Target, bacterial small ribosomal subunit protein bS6: MANNYETLVLLSPELAEDNRKEILSNLTSIVDREGGTMVETDDWGMRQLAYPVEKQTRGYYVRLVYTAPGALVAELERNIRITDGIYKFMTVKLAA

Starting binder: SEEAELIAEIKEALKDPDNLDAKELVSYARRAYRLKEEGISPEMEEGLKEVRIRLFEMGVKADF

A model of the two together, with the target as the first chain:
Amino acid sequence: MANNYETLVLLSPELAEDNRKEILSNLTSIVDREGGTMVETDDWGMRQLAYPVEKQTRGYYVRLVYTAPGALVAELERNIRITDGIYKFMTVKLAA
Amino acid sequence: SEEAELIAEIKEALKDPDNLDAKELVSYARRAYRLKEEGISPEMEEGLKEVRIRLFEMGVKADF
């Protein structure tokens, strides 16, 4: 059963644009190959953080919106956890 | 308007970063997402992003 999900990702401000694009491409490819469908990649850009994360006061937010079975979310999150340059992430379920 | 009211409520709720109410912010995000289905202004989009970022920083996980 497929659900609508959103994963919000906080990326290091030290990443170059090409490195951010490569990271995001890898994540979206996981969605596709694991039986999901990308709906939207929503670039929120560089933003000041309310609290330091990894000793940085700024970070780059990207919102991934996709449909997926629940097992895909676990695999996507596993890959996020081992990706250098991703500081924090959170996946939530969206209403249909 | 419903959108203008929500923008004002979000601005008031985010006014004191040391005294944020997670349940209130979740409620505002849900209302914003419902409005987004029919289109929302850039100002409402930014308000929604700000609410979502604060919930993210607080570690609050909710369905929308």

All structures and binding effects here are model predictions, and experiments might show otherwise.

Q: Binder Lys49, on helix 3, lies against target Trp44, near the like-charged Arg47. Can you tell me if p.Lys49Trp compromises binding?

A: Yes, predicted binding is compromised, so the start remains the incumbent. Tryptophan meets target Trp44 and Arg63, but binder Arg52 loses touch with Trp44, perhaps crowded out.

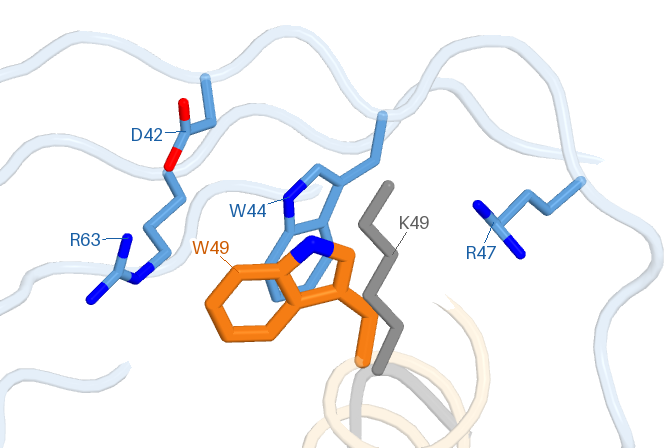
Mutation p.Lys49Trp (old side chain gray, new orange) with target Asp42, Trp44, Arg47 and Arg63 (blue). Each close-up shows one of several predicted models, with close polar atoms joined by dashes; the text follows the consensus of the predictions, so the two can differ.

Q: Binder loop residue Lys61 rests on target Met90. Is binding impaired by p.Lys61Trp?

A: Yes, in the model it is impaired. Tryptophan hydrogen-bonds to the target's Thr91 backbone but leaves Met90, apparently a poor trade.

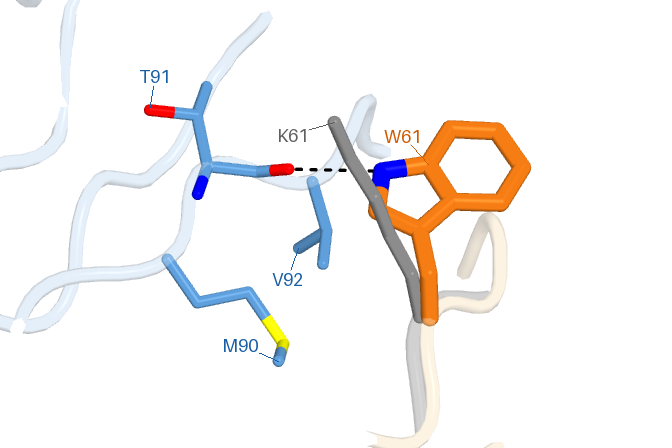
Mutation p.Lys61Trp with target Met90, Thr91 and Val92.

Q: Binder Tyr33, on helix 2, hydrogen-bonds to target Glu6. What does p.Tyr33Glu do to affinity?

A: It lowers predicted affinity. Glutamate finds no lasting partner, probably because it cannot donate that bond and repels the target's acid.

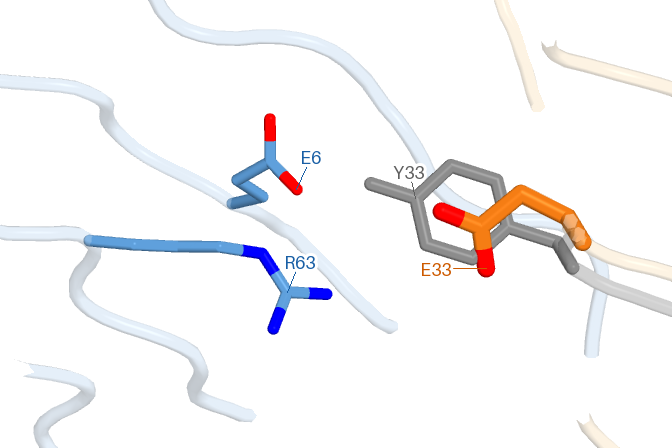
Mutation p.Tyr33Glu with target Glu6 and Arg63.

Q: Binder Glu46, on helix 3, forms a salt bridge with target Arg47. Does p.Glu46Asp compromise binding?

A: Yes, computed binding suffers. The bridge survives, so the contacts offer no explanation, though aspartate's shorter reach may matter.

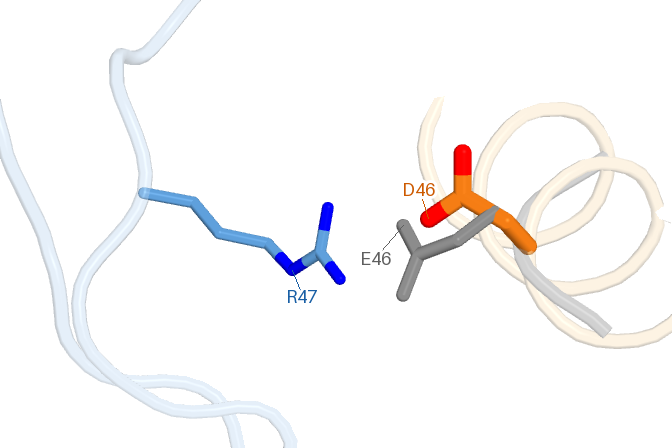
Mutation p.Glu46Asp with target Arg47.

Q: On helix 3, binder Arg52 pairs with target Glu6 and touches Trp44, near Arg63, while binder Glu57 hydrogen-bonds to the target's Ala50 backbone. Is binding impaired by p.Arg52Ala + p.Glu57Arg?

A: Yes, severely, by prediction. No reliable bound arrangement emerges. Losing the salt bridge is a plausible cause, but neither mutation is tested alone.

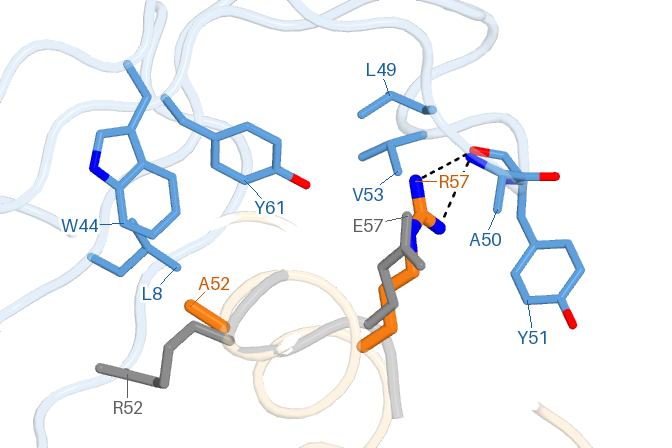
Mutations p.Arg52Ala + p.Glu57Arg with target residues including Trp44, Ala50 and Tyr61.

Q: Binder Glu57 both touches target Ala50 and bonds to its backbone. What does p.Glu57Tyr do to affinity?

A: Modelled affinity falls. Tyrosine contacts target Leu49 and Ala50 and hydrogen-bonds to Tyr61. That apparently fails to repay the lost Ala50 bond and the one from binder Phe56's backbone to target Lys88.

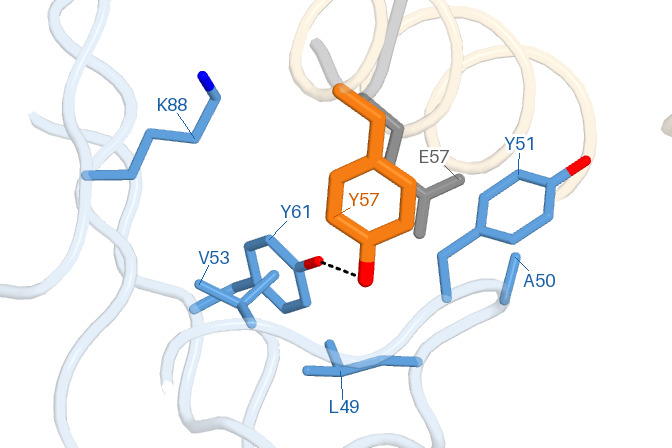
Mutation p.Glu57Tyr with target residues including Leu49, Ala50, Tyr61 and Lys88.

Q: Binder Leu55, on helix 3, only grazes target Met90. Can you tell me if p.Leu55Val compromises binding?

A: It is predicted to. Valine makes no stable target contact, and binder Tyr33 loses its bond to target Glu6. A beta-branched residue suits helices less well and may shift the binder.

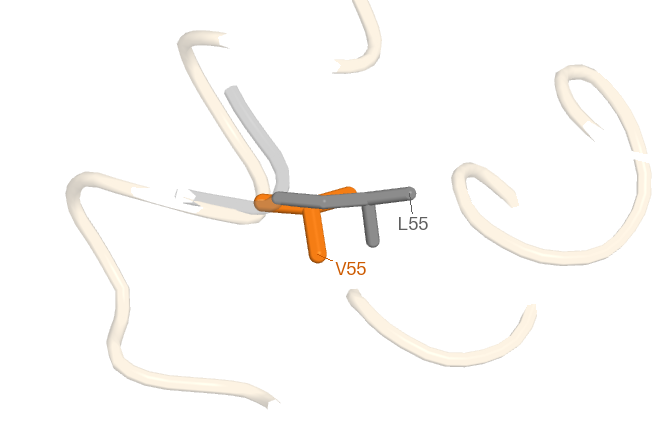
Mutation p.Leu55Val, with no target residue close enough to draw.

Q: The binder's last residue, Phe64, sits against target Val92 and pairs backbone to backbone with Lys93. Is binding impaired by p.Phe64Gln?

A: Yes, expected binding is impaired. Glutamine exchanges both contacts for one with target Leu94, suggesting that a hydrophobic side chain holds the tail against this strand.

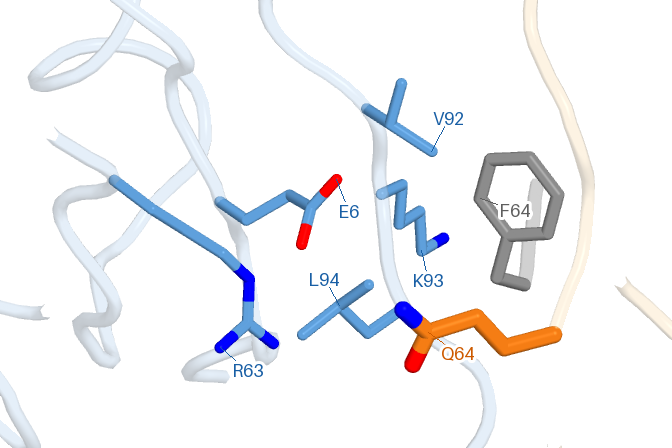
Mutation p.Phe64Gln with target residues including Val92, Lys93 and Leu94.

Q: Binder Glu37, on helix 2, has no persistent target contact. What does p.Glu37Lys do to affinity?

A: It raises predicted affinity, and this mutant becomes the incumbent. Lysine brushes target Ala95 and Ala96, where positive charge may suit the chain's carboxyl end.

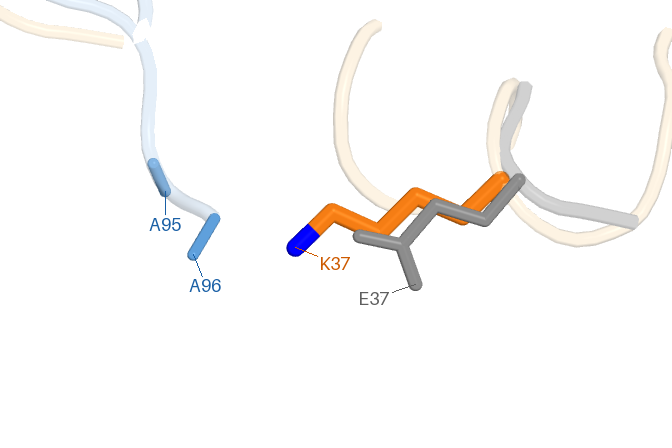
Mutation p.Glu37Lys with target Ala95 and Ala96.

Q: Binder Glu57 now engages target Ala50 and Tyr51, and binder Phe64 holds target Val92 and Lys93. Does p.Glu57Ile + p.Phe64Val compromise binding?

A: Yes, heavily, in the model. Isoleucine touches target Tyr51 without hydrogen bonds, and valine merely skims Lys93 through Ala95. Two anchors seem to loosen together.

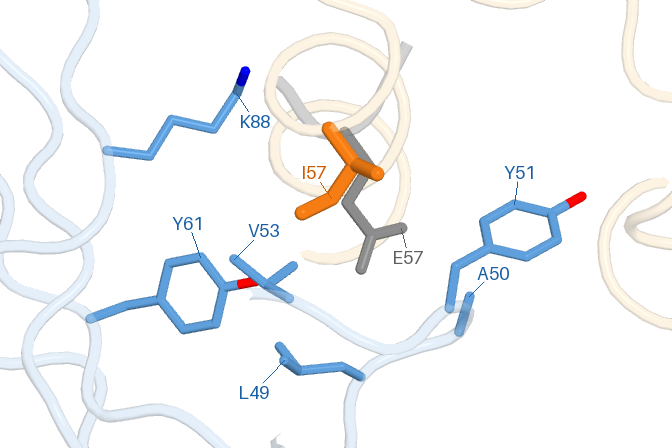
Mutation p.Glu57Ile with target residues including Ala50, Tyr51 and Lys88.

Q: Binder Phe64 still lies along target Val92 and Lys93. Is binding impaired by p.Phe64Leu?

A: Not at all; predicted binding is enhanced, and the mutation joins p.Glu37Lys in the incumbent. Leucine keeps both contacts, while binder Tyr33 gains target Arg63 and Leu94. The smaller hydrophobe may let the binder settle better.

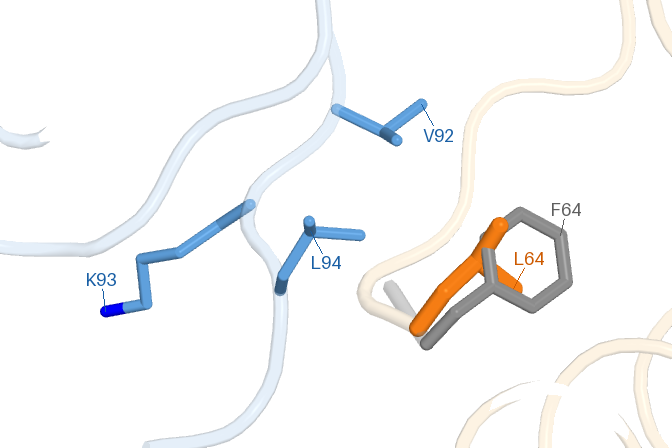
Mutation p.Phe64Leu with target Val92, Lys93 and Leu94.

Q: Binder Tyr33 hydrogen-bonds to target Glu6 and Arg63, and binder Leu64 holds target Val92 and Lys93. What does p.Tyr33Phe + p.Leu64Gln do to affinity?

A: Computed affinity drops sharply. Phenylalanine, lacking the hydroxyl, has no steady partner, and glutamine only grazes target Leu94 and Ala95. Both losses probably contribute.

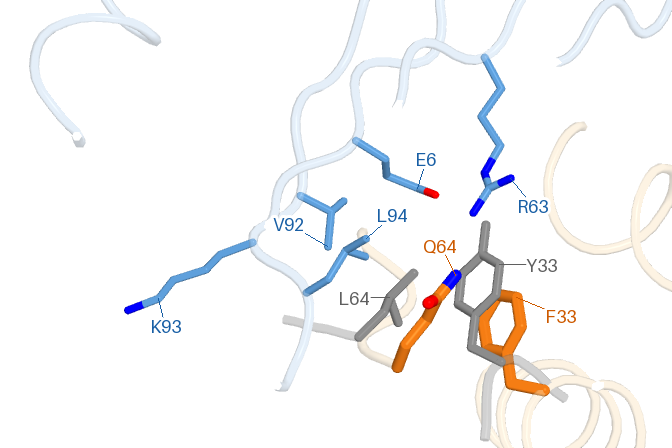
Mutations p.Tyr33Phe + p.Leu64Gln with target Glu6, Arg63 and Val92 through Leu94.

Q: With binder Leu64 against target Val92 and bonded to Lys93, can you tell me if p.Leu64Tyr compromises binding?

A: No, predicted binding is intact but about level, so the incumbent stays. Tyrosine preserves both contacts, suggesting that several sizeable, largely nonpolar side chains fit.

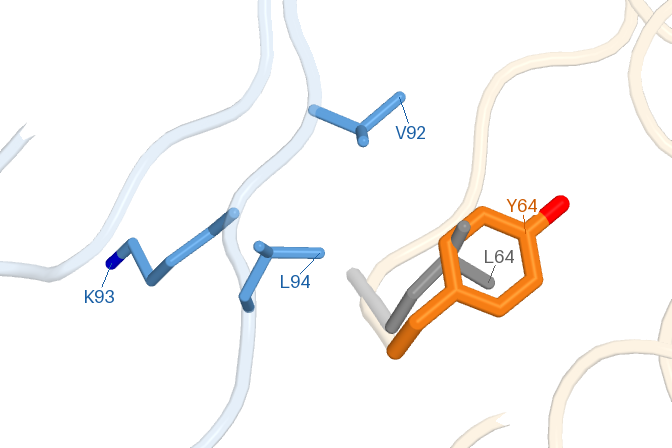
Mutation p.Leu64Tyr with target Val92, Lys93 and Leu94.

Q: Binder Ala32, on helix 2, has no regular target contact, while binder Lys61 leans on target Met90. Is binding impaired by p.Ala32Gly + p.Lys61Gly?

A: No, modelled binding is enhanced, and both mutations enter the incumbent. Binder Gly32 stays clear of the target, binder Gly61 skims target Met90 and Val92, and binder Tyr33 now also presses against target Glu6. Added flexibility may help, but neither glycine can be credited alone.

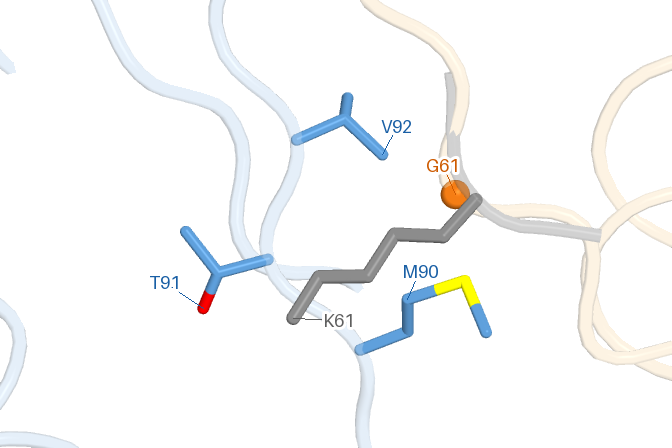
Mutation p.Lys61Gly with target Met90, Thr91 and Val92.

Q: Binder Glu57 bonds to the target's Ala50 backbone, and binder loop residue Val60 brushes target Met90. What does p.Glu57Ile + p.Val60Leu do to affinity?

A: It greatly lowers expected affinity. Both new residues make only glancing contact, and binder Tyr33 loses its bonds to target Glu6 and Arg63. Isoleucine's inability to replace the Ala50 bond may be part of the cause.

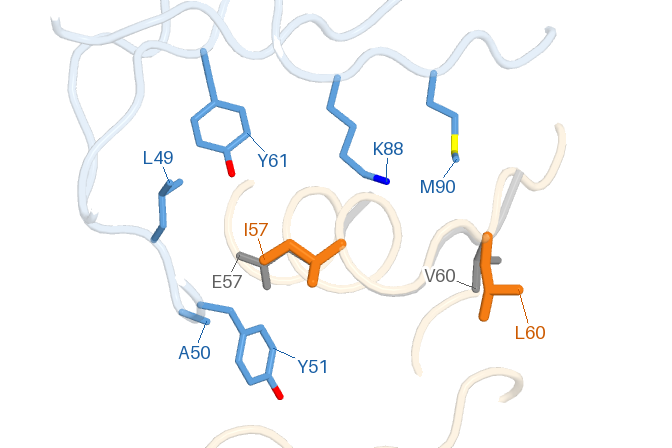
Mutations p.Glu57Ile + p.Val60Leu with target residues including Ala50, Tyr51, Lys88 and Met90.

Q: Binder Gly61 scarcely reaches target Met90 and Val92. Does p.Gly61Asn compromise binding?

A: No, computed binding is essentially unchanged, and the incumbent stays. Asparagine rests on target Met90, so this loop position does not seem to require glycine.

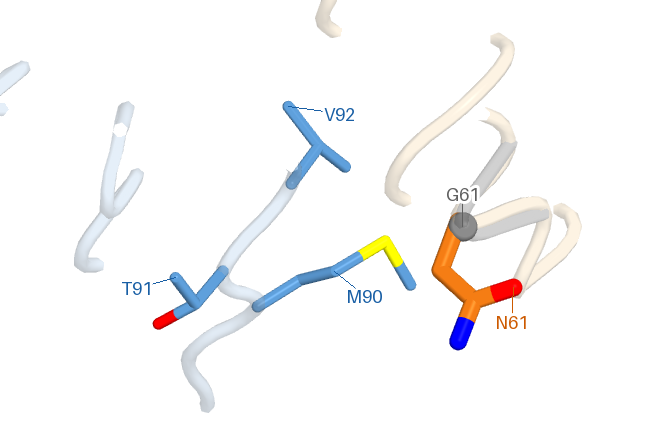
Mutation p.Gly61Asn with target Met90, Thr91 and Val92.

Q: Binder Lys49 lies against target Trp44. Is binding impaired by p.Lys49Tyr?

A: Yes, the predicted loss is large. Tyrosine keeps target Trp44 and hydrogen-bonds to Asp42, but binder Ile53 parts from target Arg47. As with tryptophan, a ring here appears to disturb neighboring contacts.

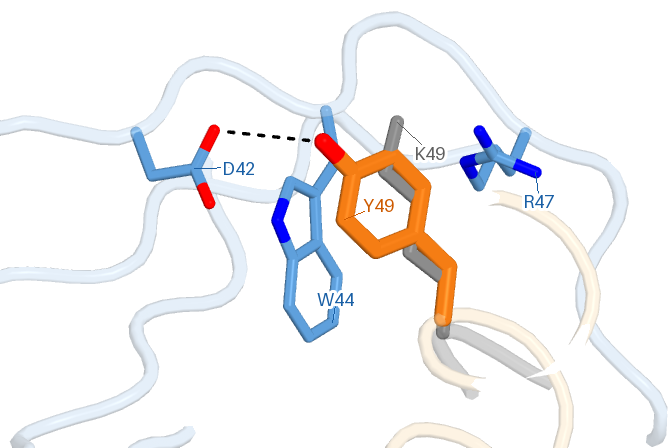
Mutation p.Lys49Tyr with target Asp42, Trp44 and Arg47.

Q: Binder Tyr33 engages target Glu6, Arg63 and Leu94, and binder Glu50, on helix 3, forms a salt bridge with target Arg47. What does p.Tyr33Trp + p.Glu50Trp do to affinity?

A: Modelled affinity falls steeply. Binder Trp33 keeps target Leu94 and bonds to Ala95's backbone but abandons Glu6 and Arg63, while binder Trp50 finds no lasting partner. Bulk seems a poor substitute for matched polar groups, though the two effects cannot be separated.

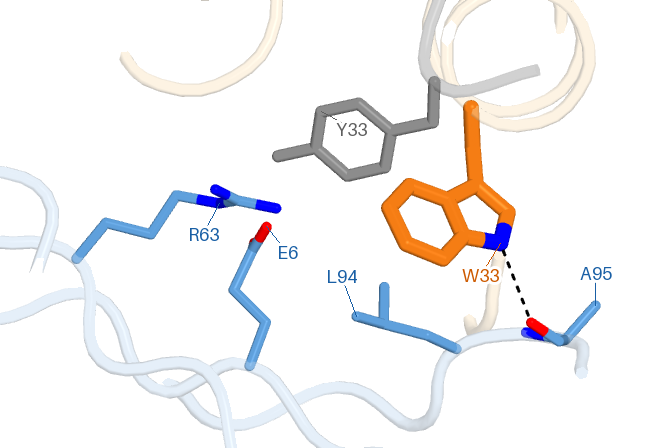
Mutation p.Tyr33Trp with target Glu6, Arg63, Leu94 and Ala95.

Q: Binder loop residue Gly59 lightly touches target Met90. Can you tell me if p.Gly59Asn compromises binding?

A: No, predicted binding holds steady, and the incumbent stays. Asparagine adds a hydrogen bond to target Lys88, perhaps too exposed to water to pay off.

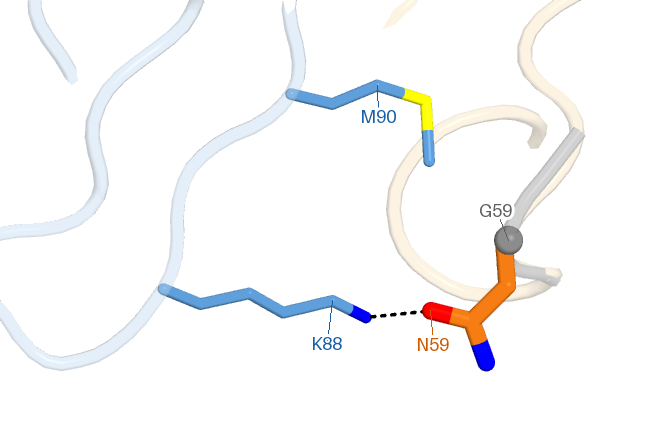
Mutation p.Gly59Asn with target Lys88 and Met90.

Q: Which design ranks best overall?

A: The mutant carrying p.Ala32Gly + p.Glu37Lys + p.Lys61Gly + p.Phe64Leu, which is predicted to bind far better than the start.

Its sequence: SEEAELIAEIKEALKDPDNLDAKELVSYARRGYRLKKEGISPEMEEGLKEVRIRLFEMGVGADL

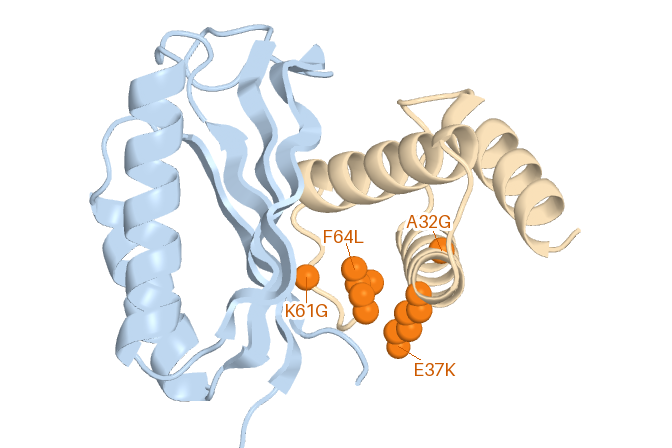
The final complex, with the target pale blue, the binder pale orange and side chains differing from the start as orange spheres.

Q: What does this target want from a binder?

A: The predictions favor a helix laid across the target's strands. Binder Phe56 covers target Leu8, Leu10, Tyr61 and Lys88 through Met90, and binder Ile53 meets target Trp44, Arg47 and Tyr61, although neither position is varied here. Around them, long charged side chains are favored: binder Glu46 and Glu50 for target Arg47, binder Lys49 for target Trp44, binder Arg52 for target Glu6, and binder Glu57 for the target's Ala50 backbone.

Elsewhere on the binder, the predictions prefer tyrosine at 33 to link target Glu6 and Arg63, lysine at 37 near the target's end, glycine or asparagine at 61 alongside Gly32, and leucine or tyrosine at 64 against target Val92. They disfavor aromatic rings at binder positions 49 and 57, tryptophan at 61, valine at 55, glutamine at 64, and designs that give up Tyr33 or Glu57.